Side-chain changes in a minibinder against a Pontibacter TonB-dependent receptor-like protein

The target is a TonB-dependent receptor-like protein from Pontibacter.

Target sequence: MKRLIFSLILAGCSLQAFAQQELIHPKEQQKQGMVPLPQPYIQINGQQIAQPSLALIKADNIESIDVLKDENATGKFGDKAKGGAILIKAKYTAEFSTMQDIYTLYRIPAAQQTLKVVINNKLVKDTNLILANLEQIEKVEVKKQDITAPVRWSLNDEEEFLHIIPKPQTKQ

Starting binder sequence: EEEEEVEEEEEEEEELKEALKLLKKDFTAEALKKNLENAILYFYERFLPNSPFVSSLRVTLLKDGKIKYRIRGKKKKKKKQ

Here is the predicted structure of the unmutated complex.
């Protein structure tokens, strides 16, 4: 075990001097700005979705999940995937509903369709990216911001939000 | 000459084998069915930061309720410049 393998390893050490110089150059410029919490790019069947929508997706509809890092993600999706990419393939039989379909099904008055949307206590930045399996929605309700929560979505304590509450996926 | 080059999905490099063990331990068919969102967050909060040498992975849910895992390592053997 220690014979020819050690010889090959020692020969590799000469090449590491060049790699060491390369590693120092590109990584030294990365000052510690803010530590990013990069959001991944997420899609189902090629359609981008908001991360909070995952709580409204029935697990039985998922066929596969691909996770891509770094240049594998940015090479395909550009800067929006600098936090990585999560590519979900759903079964052919899966049926997905948009936010507009949710407004219609739950008879949401037009005045309430301008409210910001919260799914499972997570604010959705772009409601056009909401995708759901309707059977995963337990209820939809309008509520004021919880002023006792450690994180606020609005400086207006009286602001109302449209909450989409998912069904628990365990047992039943 | 026992350290052979591991090149693909059935990675035999020690680092990929450790990453695969962690993935199989925490990301199961039961975890996925229990809460899809939490299972996806596992990839981002636990798996990705602790697996710097992984470039991609695929998780496939088989019809019998089992999960198939495929993991790939980063291509660090070829210098680019």
């Amino acid at each position: 075990m220690k014979r020819l393998i050690f010889s090959l390893i020692l020969a590799g050490c000469s090449l590491q001097a060049f790699a060491q110089q390369e590693l120092i150059h590109p990584k030294e410029q990365q000052k510690q700005g803010m530590v990013p919490l990069p959001q991944p790019y997420i899609q189902i069947n090629g359609q981008q979705i908001a991360q909070p929508s995952l709580a409204l997706i029935k697990a039985d509809n998922i066929e596969s999940i691909d996770v891509l890092k770094d240049e594998n993600a940015t090479g395909k999706f550009g800067d929006k995937a600098k936090g990585g990419a999560i590519l979900i393939k759903a079964k052919y039989t899966a049926e997905f509903s948009t936010m507009q379909d949710i407004y219609t099904l739950y008879r949401i008055p037009a005045a309430q369709q301008t409210l910001k949307v919260v799914i499972n206590n997570k604010l959705v930045k772009d409601t056009n990216l909401i995708l759901a399996n309707l059977e995963q929605i337990e209820k939809v309700e309008v509520k004021k911001q919880d002023i006792t929560a450690p994180v606020r979505w609005s400086l207006n304590d009286e602001e109302e939000f449209l909450h989409i509450i998912p069904k628990p996926q365990t047992k039943q | 000459e026992e350290e052979e080059e591991v090149e693909e999905e059935e990675e035999e490099e020690e680092e990929l084998k450790e990453a695969l063990k962690l993935l199989k331990k925490d990301f199961t068919a039961e975890a996925l069915k229990k809460n899809l969102e939490n299972a996806i967050l596992y990839f981002y909060e636990r798996f990705l930061p602790n697996s710097p040498f992984v470039s991609s992975l695929r998780v496939t849910l088989l019809k019998d309720g089992k999960i198939k895992y495929r993991i790939r390592g980063k291509k660090k053997k070829k210098k680019k410049q």

Every structure and binding outcome below is computed rather than measured.

Trial 1 applies p.Lys34Gly/p.Tyr44Phe/p.Leu61Trp to the starting binder, which is the reference, meaning the best design so far. Binder Lys34 grazes target Gln169, Tyr44 rests on target Pro40 and hydrogen-bonds to the target's Gly83 backbone, and Leu61 pairs backbones with target Glu63. With these changes, predicted binding weakens. Phe44 keeps target Pro40 but loses the hydrogen bond, while Trp61 spreads over target Ile62, Ser64 and Ile65. Added contact evidently guarantees nothing, and no single change can be blamed.

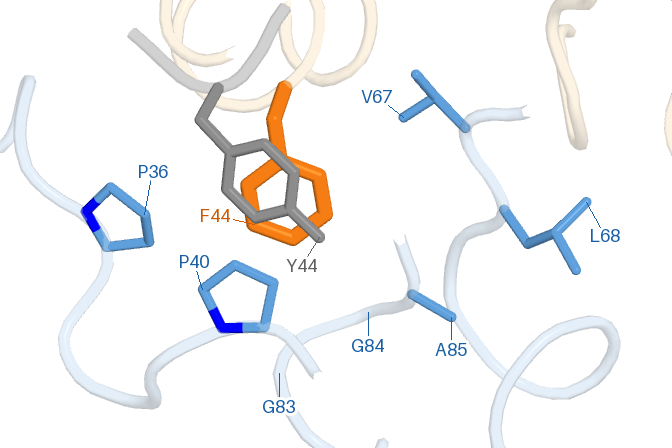
Binder p.Tyr44Phe, with the old side chain gray, the new one orange, and target residues including Pro40, Val67 and Gly83 blue. Throughout, dashed lines are the polar contacts of just the one model drawn; a bond that most other predictions lack is treated as absent in the text.

Trial 2 makes p.Leu36Tyr/p.Arg58Lys. Binder Leu36 sits against target Ile57 and Ile62, and Arg58 forms a salt bridge with target Asp66. One would expect this variant to bind far more weakly than the reference. The binder shifts, Tyr36 trades target Ile57 for Ala59, and Lys58 touches target Asp66 without bridging. The ring may fit this aliphatic patch poorly, and lysine may lack arginine's reach.

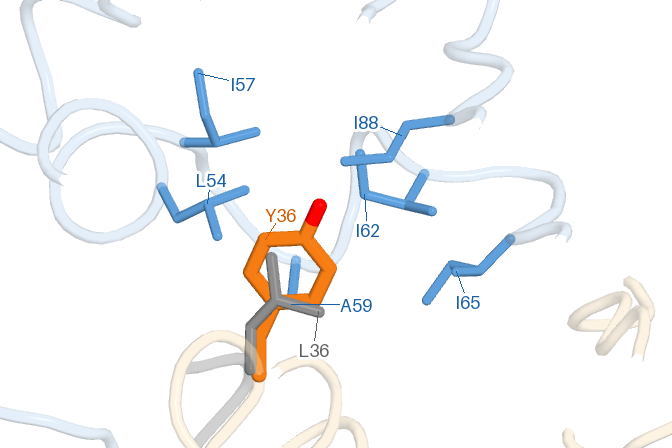
Binder p.Leu36Tyr near target Ile57, Ala59 and Ile62, with the old binder overlaid on the new pose.

Trial 3 makes p.Ser55Thr/p.Arg58Asp in the binder's strand. The Ser55 backbone bonds to target Lys69 and Asn72, and Arg58 bridges to target Asp66. Under these changes, predicted affinity moves downward. Thr55 keeps both partners, but Asp58 puts a negative charge beside target Asp66, so repulsion is the likely cost.

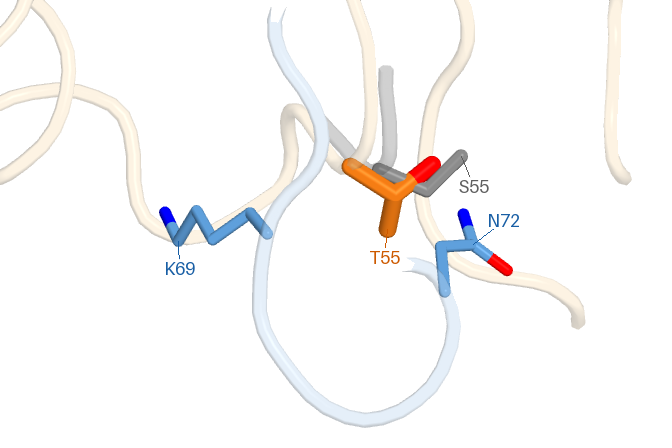
Binder p.Ser55Thr with target Lys69 and Asn72.

Trial 4 makes p.Lys34Asn/p.Leu36Tyr/p.Glu37Tyr. Binder Lys34 is peripheral, Leu36 meets target Ile57 and Ile62, and Glu37 lies on target Leu54 and Ala55 while bonding to target Asn120 and Lys122. The predicted effect on binding is strongly unfavorable. Tyr36 again leaves target Ile57, and Tyr37 keeps the packing but loses the hydrogen bond and salt bridge. Either tyrosine could be costly.

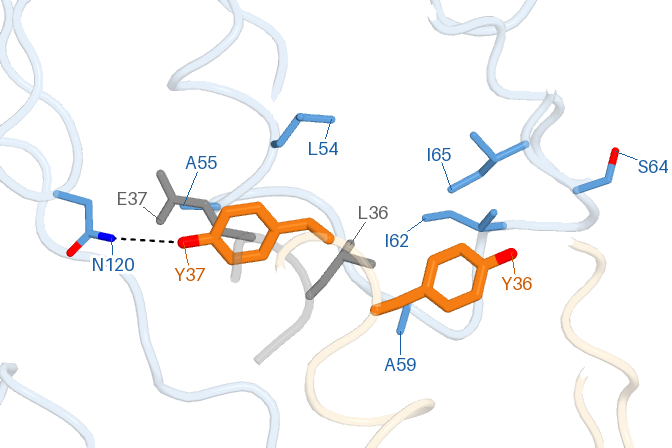
Binder p.Leu36Tyr/p.Glu37Tyr near target Leu54, Ala55 and Ile62, with the old binder overlaid on the new pose.

Trial 5 makes p.Asn35Met/p.Leu48Val/p.Leu61Gln. Binder Asn35 brushes target Gln169, Leu48 contacts target Val67 and Lys69, and Leu61 pairs with target Glu63. Versus the reference, the variant is predicted to bind far worse. Met35 makes no lasting contact, Val48 loses target Val67, and Gln61 adds hydrogen bonds to the target backbone at Ala59 and Ile62. These may not repay stripping water from glutamine, though the contacts leave the cause unclear.

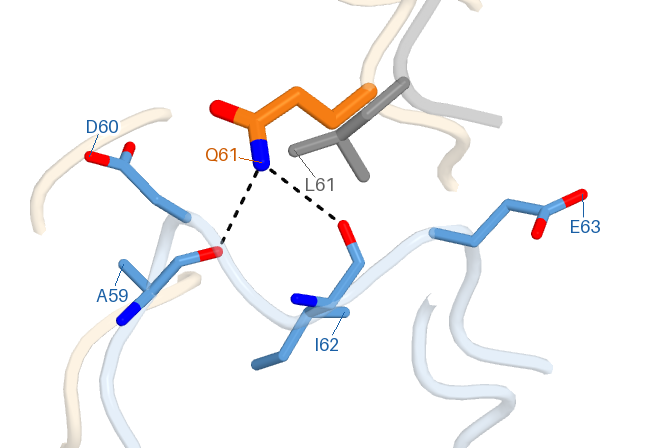
Binder p.Leu61Gln with target Ala59, Ile62 and Glu63.

Trial 6 makes p.Glu3Asp/p.Ser56Phe. Binder Glu3 is off the interface, and Ser56 only skims target Val67, Leu68 and Asn72. In this model, the pair appears to leave binding no better or worse, and the reference stands. Asp3 stays out of contact, while Phe56 lies on target Asp66 and Leu68, perhaps too exposed to add much.

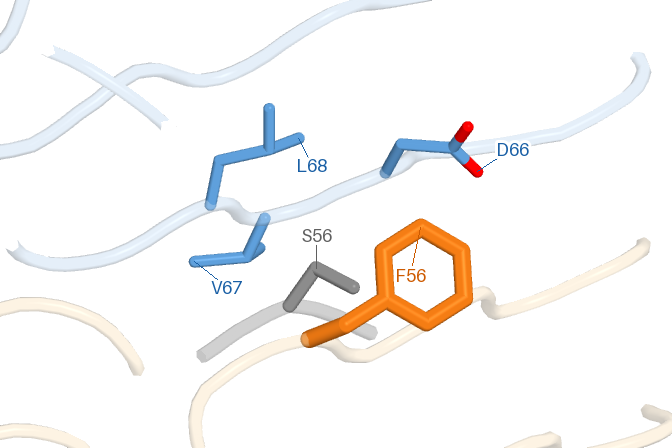
Binder p.Ser56Phe near target Asp66, Val67 and Leu68, with the old binder overlaid on the new pose.

Trial 7 makes p.Ser51Phe/p.Ser55Ala/p.Leu57Val. Both binder serines bond through their backbones to target Lys69, and Leu57 both pairs with and leans on target Val67. With these changes, predicted binding improves, and the variant becomes the reference. Those backbone bonds survive, although Ala55 drops a bond to target Asn72 and Val57 loses the packing. The contacts do not explain the gain, but valine's preference for strands might help.

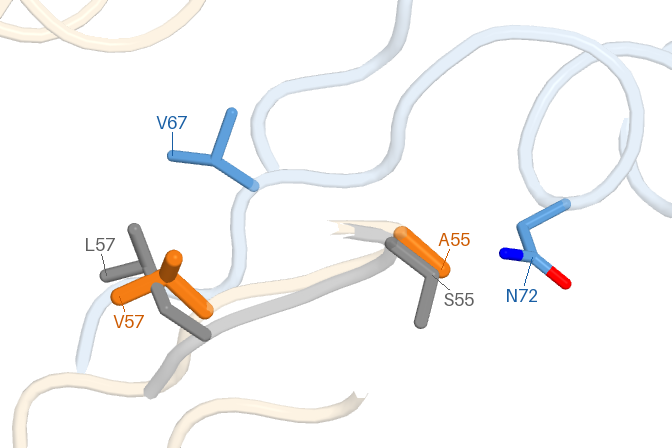
Binder p.Ser55Ala/p.Leu57Val with target Val67 and Asn72.

Trial 8 makes p.Glu9Asp/p.Pro49Arg. Binder Glu9 has no stable partner on the target, and Pro49, ending the third helix, grazes target Leu37. One would expect this variant to bind more tightly than the reference, and both changes carry forward. Neither new residue adds contact, but the binder resettles: Leu41 reaches target Leu54, Phe47 reaches target Val67, and Tyr44 bonds to the target's Pro38 backbone. Removing proline may let the helix seat better.

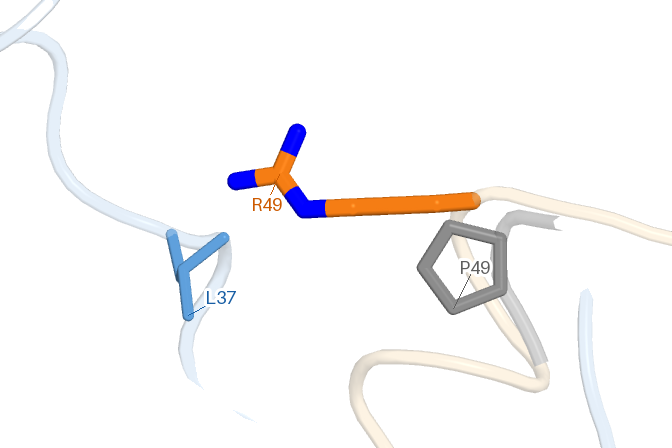
Binder p.Pro49Arg with target Leu37.

Trial 9 makes p.Leu32Glu/p.Lys34Arg/p.Ile40Leu. Binder Leu32 touches target Ile65, Lys34 brushes target Gln169, and Ile40 nestles among target Leu54, Ile65 and Ile86. Under these changes, computed affinity falls sharply. In a shifted pose, Arg34 rests on target Gln169, but Glu32 disengages and Leu40 misses target Ile86. This hydrophobic patch probably dislikes charge, altered branching, or both.

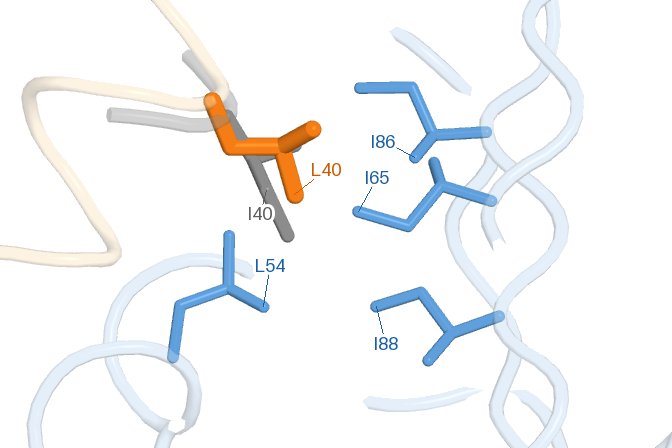
Binder p.Ile40Leu near target Leu54, Ile65 and Ile86, with the old binder overlaid on the new pose.

Trial 10 makes p.Val59Glu/p.Lys74Arg. Binder Val59 pairs backbones with target Ile65, and Lys74 forms a salt bridge with target Asp70. The prediction for this pair is strongly unfavorable. The variant cannot be placed reliably, so its contacts are unknown. A charge beside the nonpolar target Ile65 could plausibly disrupt strand pairing.

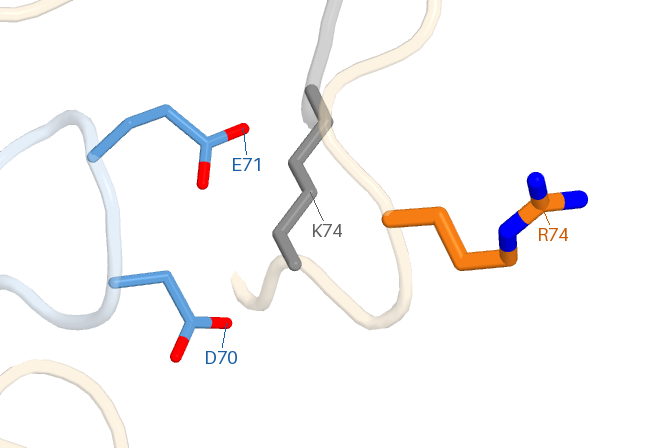
Binder p.Lys74Arg near target Asp70 and Glu71, with the variant overlaid on the reference pose.

Trial 11 makes p.Phe27Glu/p.Phe43Tyr. Binder Phe27 lies against target Ile65, and Phe43 against target Val67. Versus the reference, the variant is predicted to bind much worse. The binder moves, and neither new residue holds a contact. Both put polar groups where plain rings met nonpolar surface, which probably accounts for the loss.

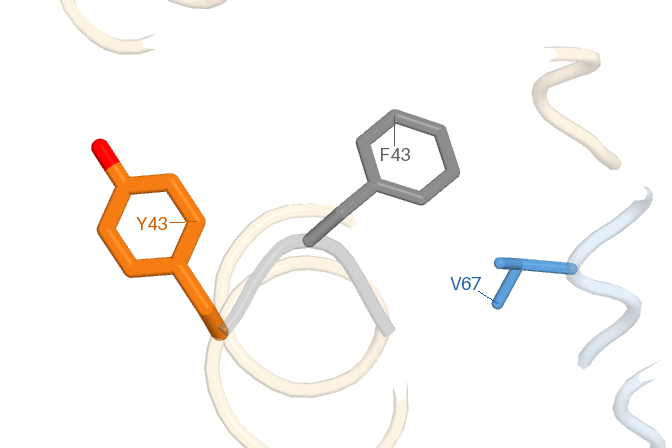
Binder p.Phe43Tyr with target Val67.

Trial 12 makes p.Leu41Tyr/p.Phe43Tyr/p.Leu61Val. Binder Leu41 contacts target Gln51 and Leu54, Phe43 target Val67, and Leu61 target Ile62. In this model, the changes appear to leave the binder far worse at binding. The pose alters and all three lose their hydrophobic partners, though Val61 keeps its backbone pairing. Tyr43 now accompanies two large losses, suggesting without proving that its hydroxyl is unwelcome.

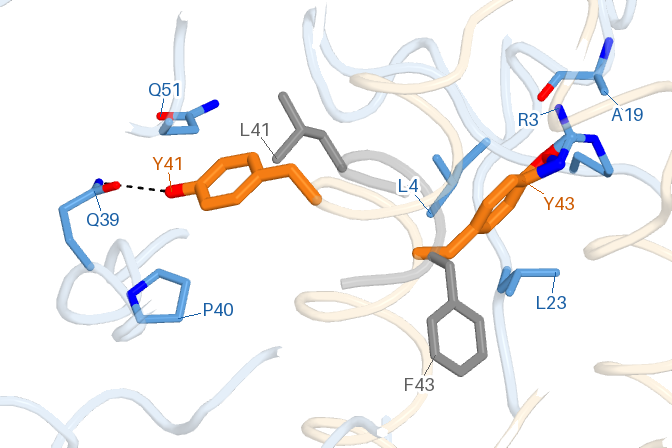
Binder p.Leu41Tyr/p.Phe43Tyr with target Gln39, Pro40 and Gln51, with the old binder overlaid on the new pose.

Trial 13 makes p.Leu36Lys/p.Leu41Ala/p.Arg58Glu. Binder Leu36 covers target Ile57 and Ile62, Leu41 meets target Gln51 and Leu54, and Arg58 bridges to target Asp66. With these changes, predicted binding weakens greatly. The binder shifts, and Lys36 finds hydrogen bonds to the target backbone, but Ala41 loses contact and Glu58 faces the like charge of target Asp66. Lost packing and repulsion probably outweigh the new bonds.

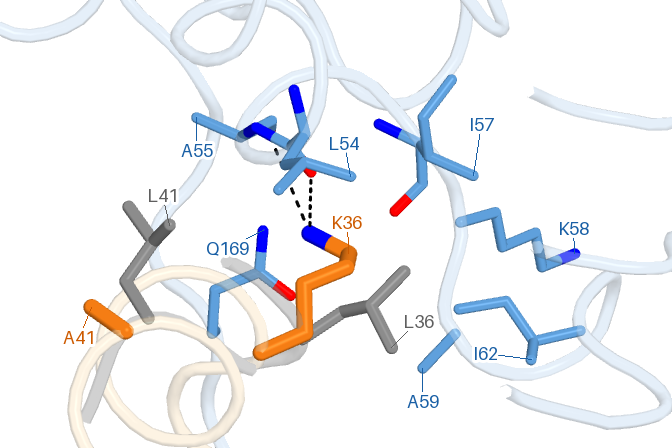
Binder p.Leu36Lys/p.Leu41Ala near target Leu54, Ile57 and Ile62, with the old binder overlaid on the new pose.

Trial 14 makes p.Phe27Val/p.Tyr44Phe. Binder Phe27 touches target Ile65, while Tyr44 lies on target Pro40 and Ile86 and bonds to the target backbone at Pro38 and Gly83. One would expect this variant to bind about as tightly as the reference, which stays. In an adjusted pose, Val27 loses contact, and Phe44 exchanges the hydrogen bonds for packing on target Val67 and Gly84. Neither the hydroxyl nor the Phe27 ring seems essential.

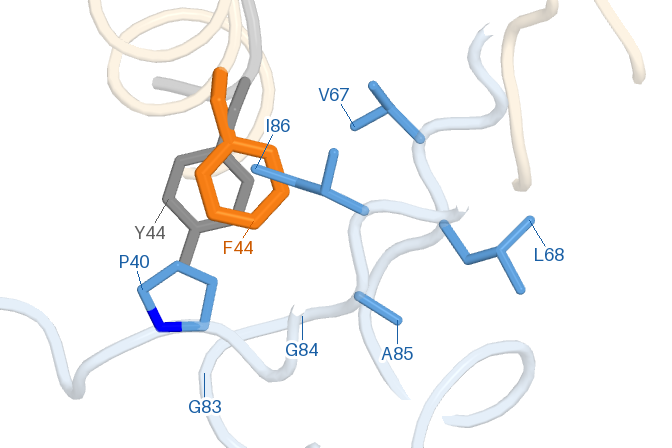
Binder p.Tyr44Phe with target Pro40, Val67, Gly84 and Ile86.

Trial 15 makes p.Leu41Met/p.Leu48Val in the binder's third helix. Leu41 touches target Gln51 and Leu54, and Leu48 touches target Lys69. Under these changes, predicted affinity moves upward, and the variant becomes the reference. Met41 spans target Pro40 and Gln51, and Val48 meets target Leu37, so a closer fit to the target's proline-rich loop may explain the gain. Val48 also appears in the trial 5 loss, showing how little a combined result says about one change.

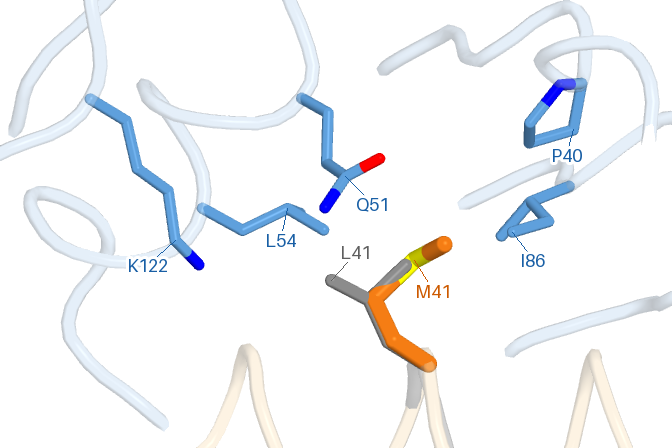
Binder p.Leu41Met with target Pro40, Gln51 and Leu54.

Trial 16 makes p.Leu32Met/p.Glu37Gln/p.Arg49Glu. Binder Leu32 touches target Ile65, Glu37 bridges to target Lys122, and Arg49 by now lies on target Met34 and Leu37 and bonds to the target's Val35 backbone. The predicted effect is unfavorable. Met32 only grazes the target, Gln37 loses the salt bridge, and Glu49 disengages. Any of these losses could contribute.

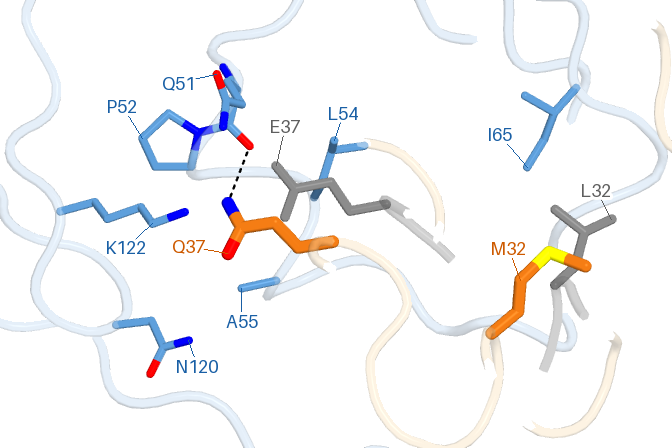
Binder p.Leu32Met/p.Glu37Gln with target Gln51, Leu54, Ile65 and Lys122.

Trial 17 makes p.Glu37Arg/p.Lys74Arg. Binder Glu37 forms a salt bridge with target Lys122, and Lys74 with target Asp70. Versus the reference, the variant is predicted to bind worse. Arg37 sets a positive charge beside target Lys122, and Arg74 loses contact despite keeping its charge. Losing both bridges is the likely reason.

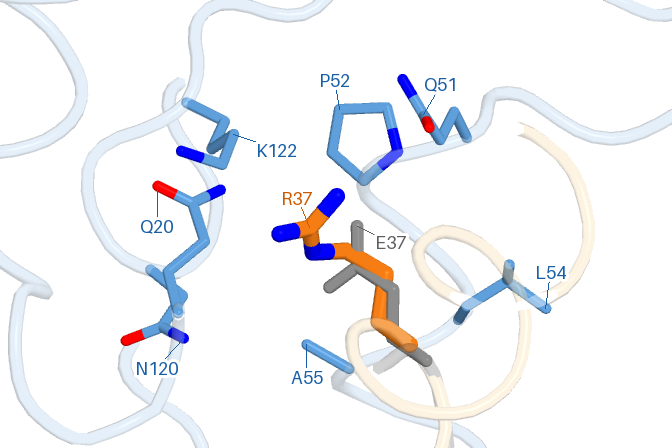
Binder p.Glu37Arg with target Gln51, Leu54 and Lys122.

Trial 18 makes p.Phe47Leu/p.Val54Leu. Binder Phe47 stretches across target Val67, Leu68 and Lys69, and Val54 skims target Lys69. In this model, the pair appears to leave the binder worse at binding. Leu54 gains a backbone bond to target Lys69, but Leu47 packs only against target Val67, suggesting that the broad ring covers this stretch better.

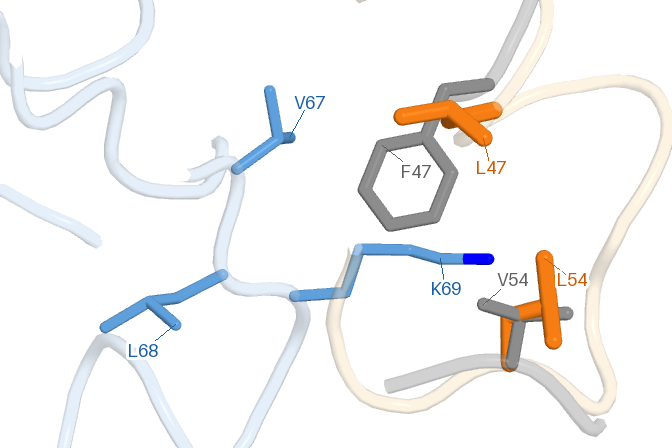
Binder p.Phe47Leu/p.Val54Leu with target Val67, Leu68 and Lys69.

The best design overall comes from trial 15 and carries p.Glu9Asp/p.Leu41Met/p.Leu48Val/p.Pro49Arg/p.Ser51Phe/p.Ser55Ala/p.Leu57Val. It is predicted to bind far better than the start, with a confidently modelled interface.

Final binder sequence: EEEEEVEEDEEEEEELKEALKLLKKDFTAEALKKNLENAIMYFYERFVRNFPFVASVRVTLLKDGKIKYRIRGKKKKKKKQ

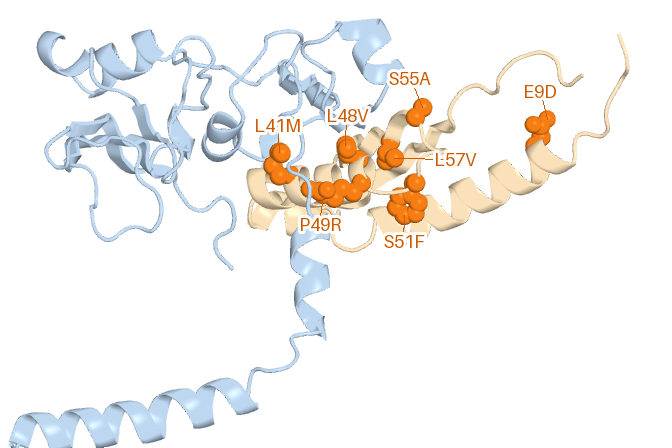
The final complex, with the target pale blue, the binder pale orange, and side chains that differ from the start as orange spheres.

The predictions favor a binder that pairs a strand with the target and lays a largely hydrophobic helix alongside it. Because every trial combines changes, the preferences at single positions remain inferences. Binder positions 55, 57, 59 and 61 pair backbones with target Lys69, Val67, Ile65 and Glu63, and do well as alanine, valine, valine and leucine. Binder Leu32, Leu36 and Ile40 supply aliphatic packing around target Leu54, Ile62 and Ile65. Phenylalanines at binder 43 and 47 cover target Val67, while position 44 appears to accept tyrosine or phenylalanine. Binder Met41, Val48 and Arg49 extend the interface along the target loop from Met34 to Pro40.

Around this core, the predictions favor matched charges: binder Glu37 with target Lys122, binder Arg58 with target Asp66, and binder Lys74 with target Asp70. They disfavor designs that reverse the charge at binder 37 or 58, put glutamate at 27, 32 or 59, or place tyrosine at 36 or 43. Even exchanging lysine and arginine can cost a modelled salt bridge.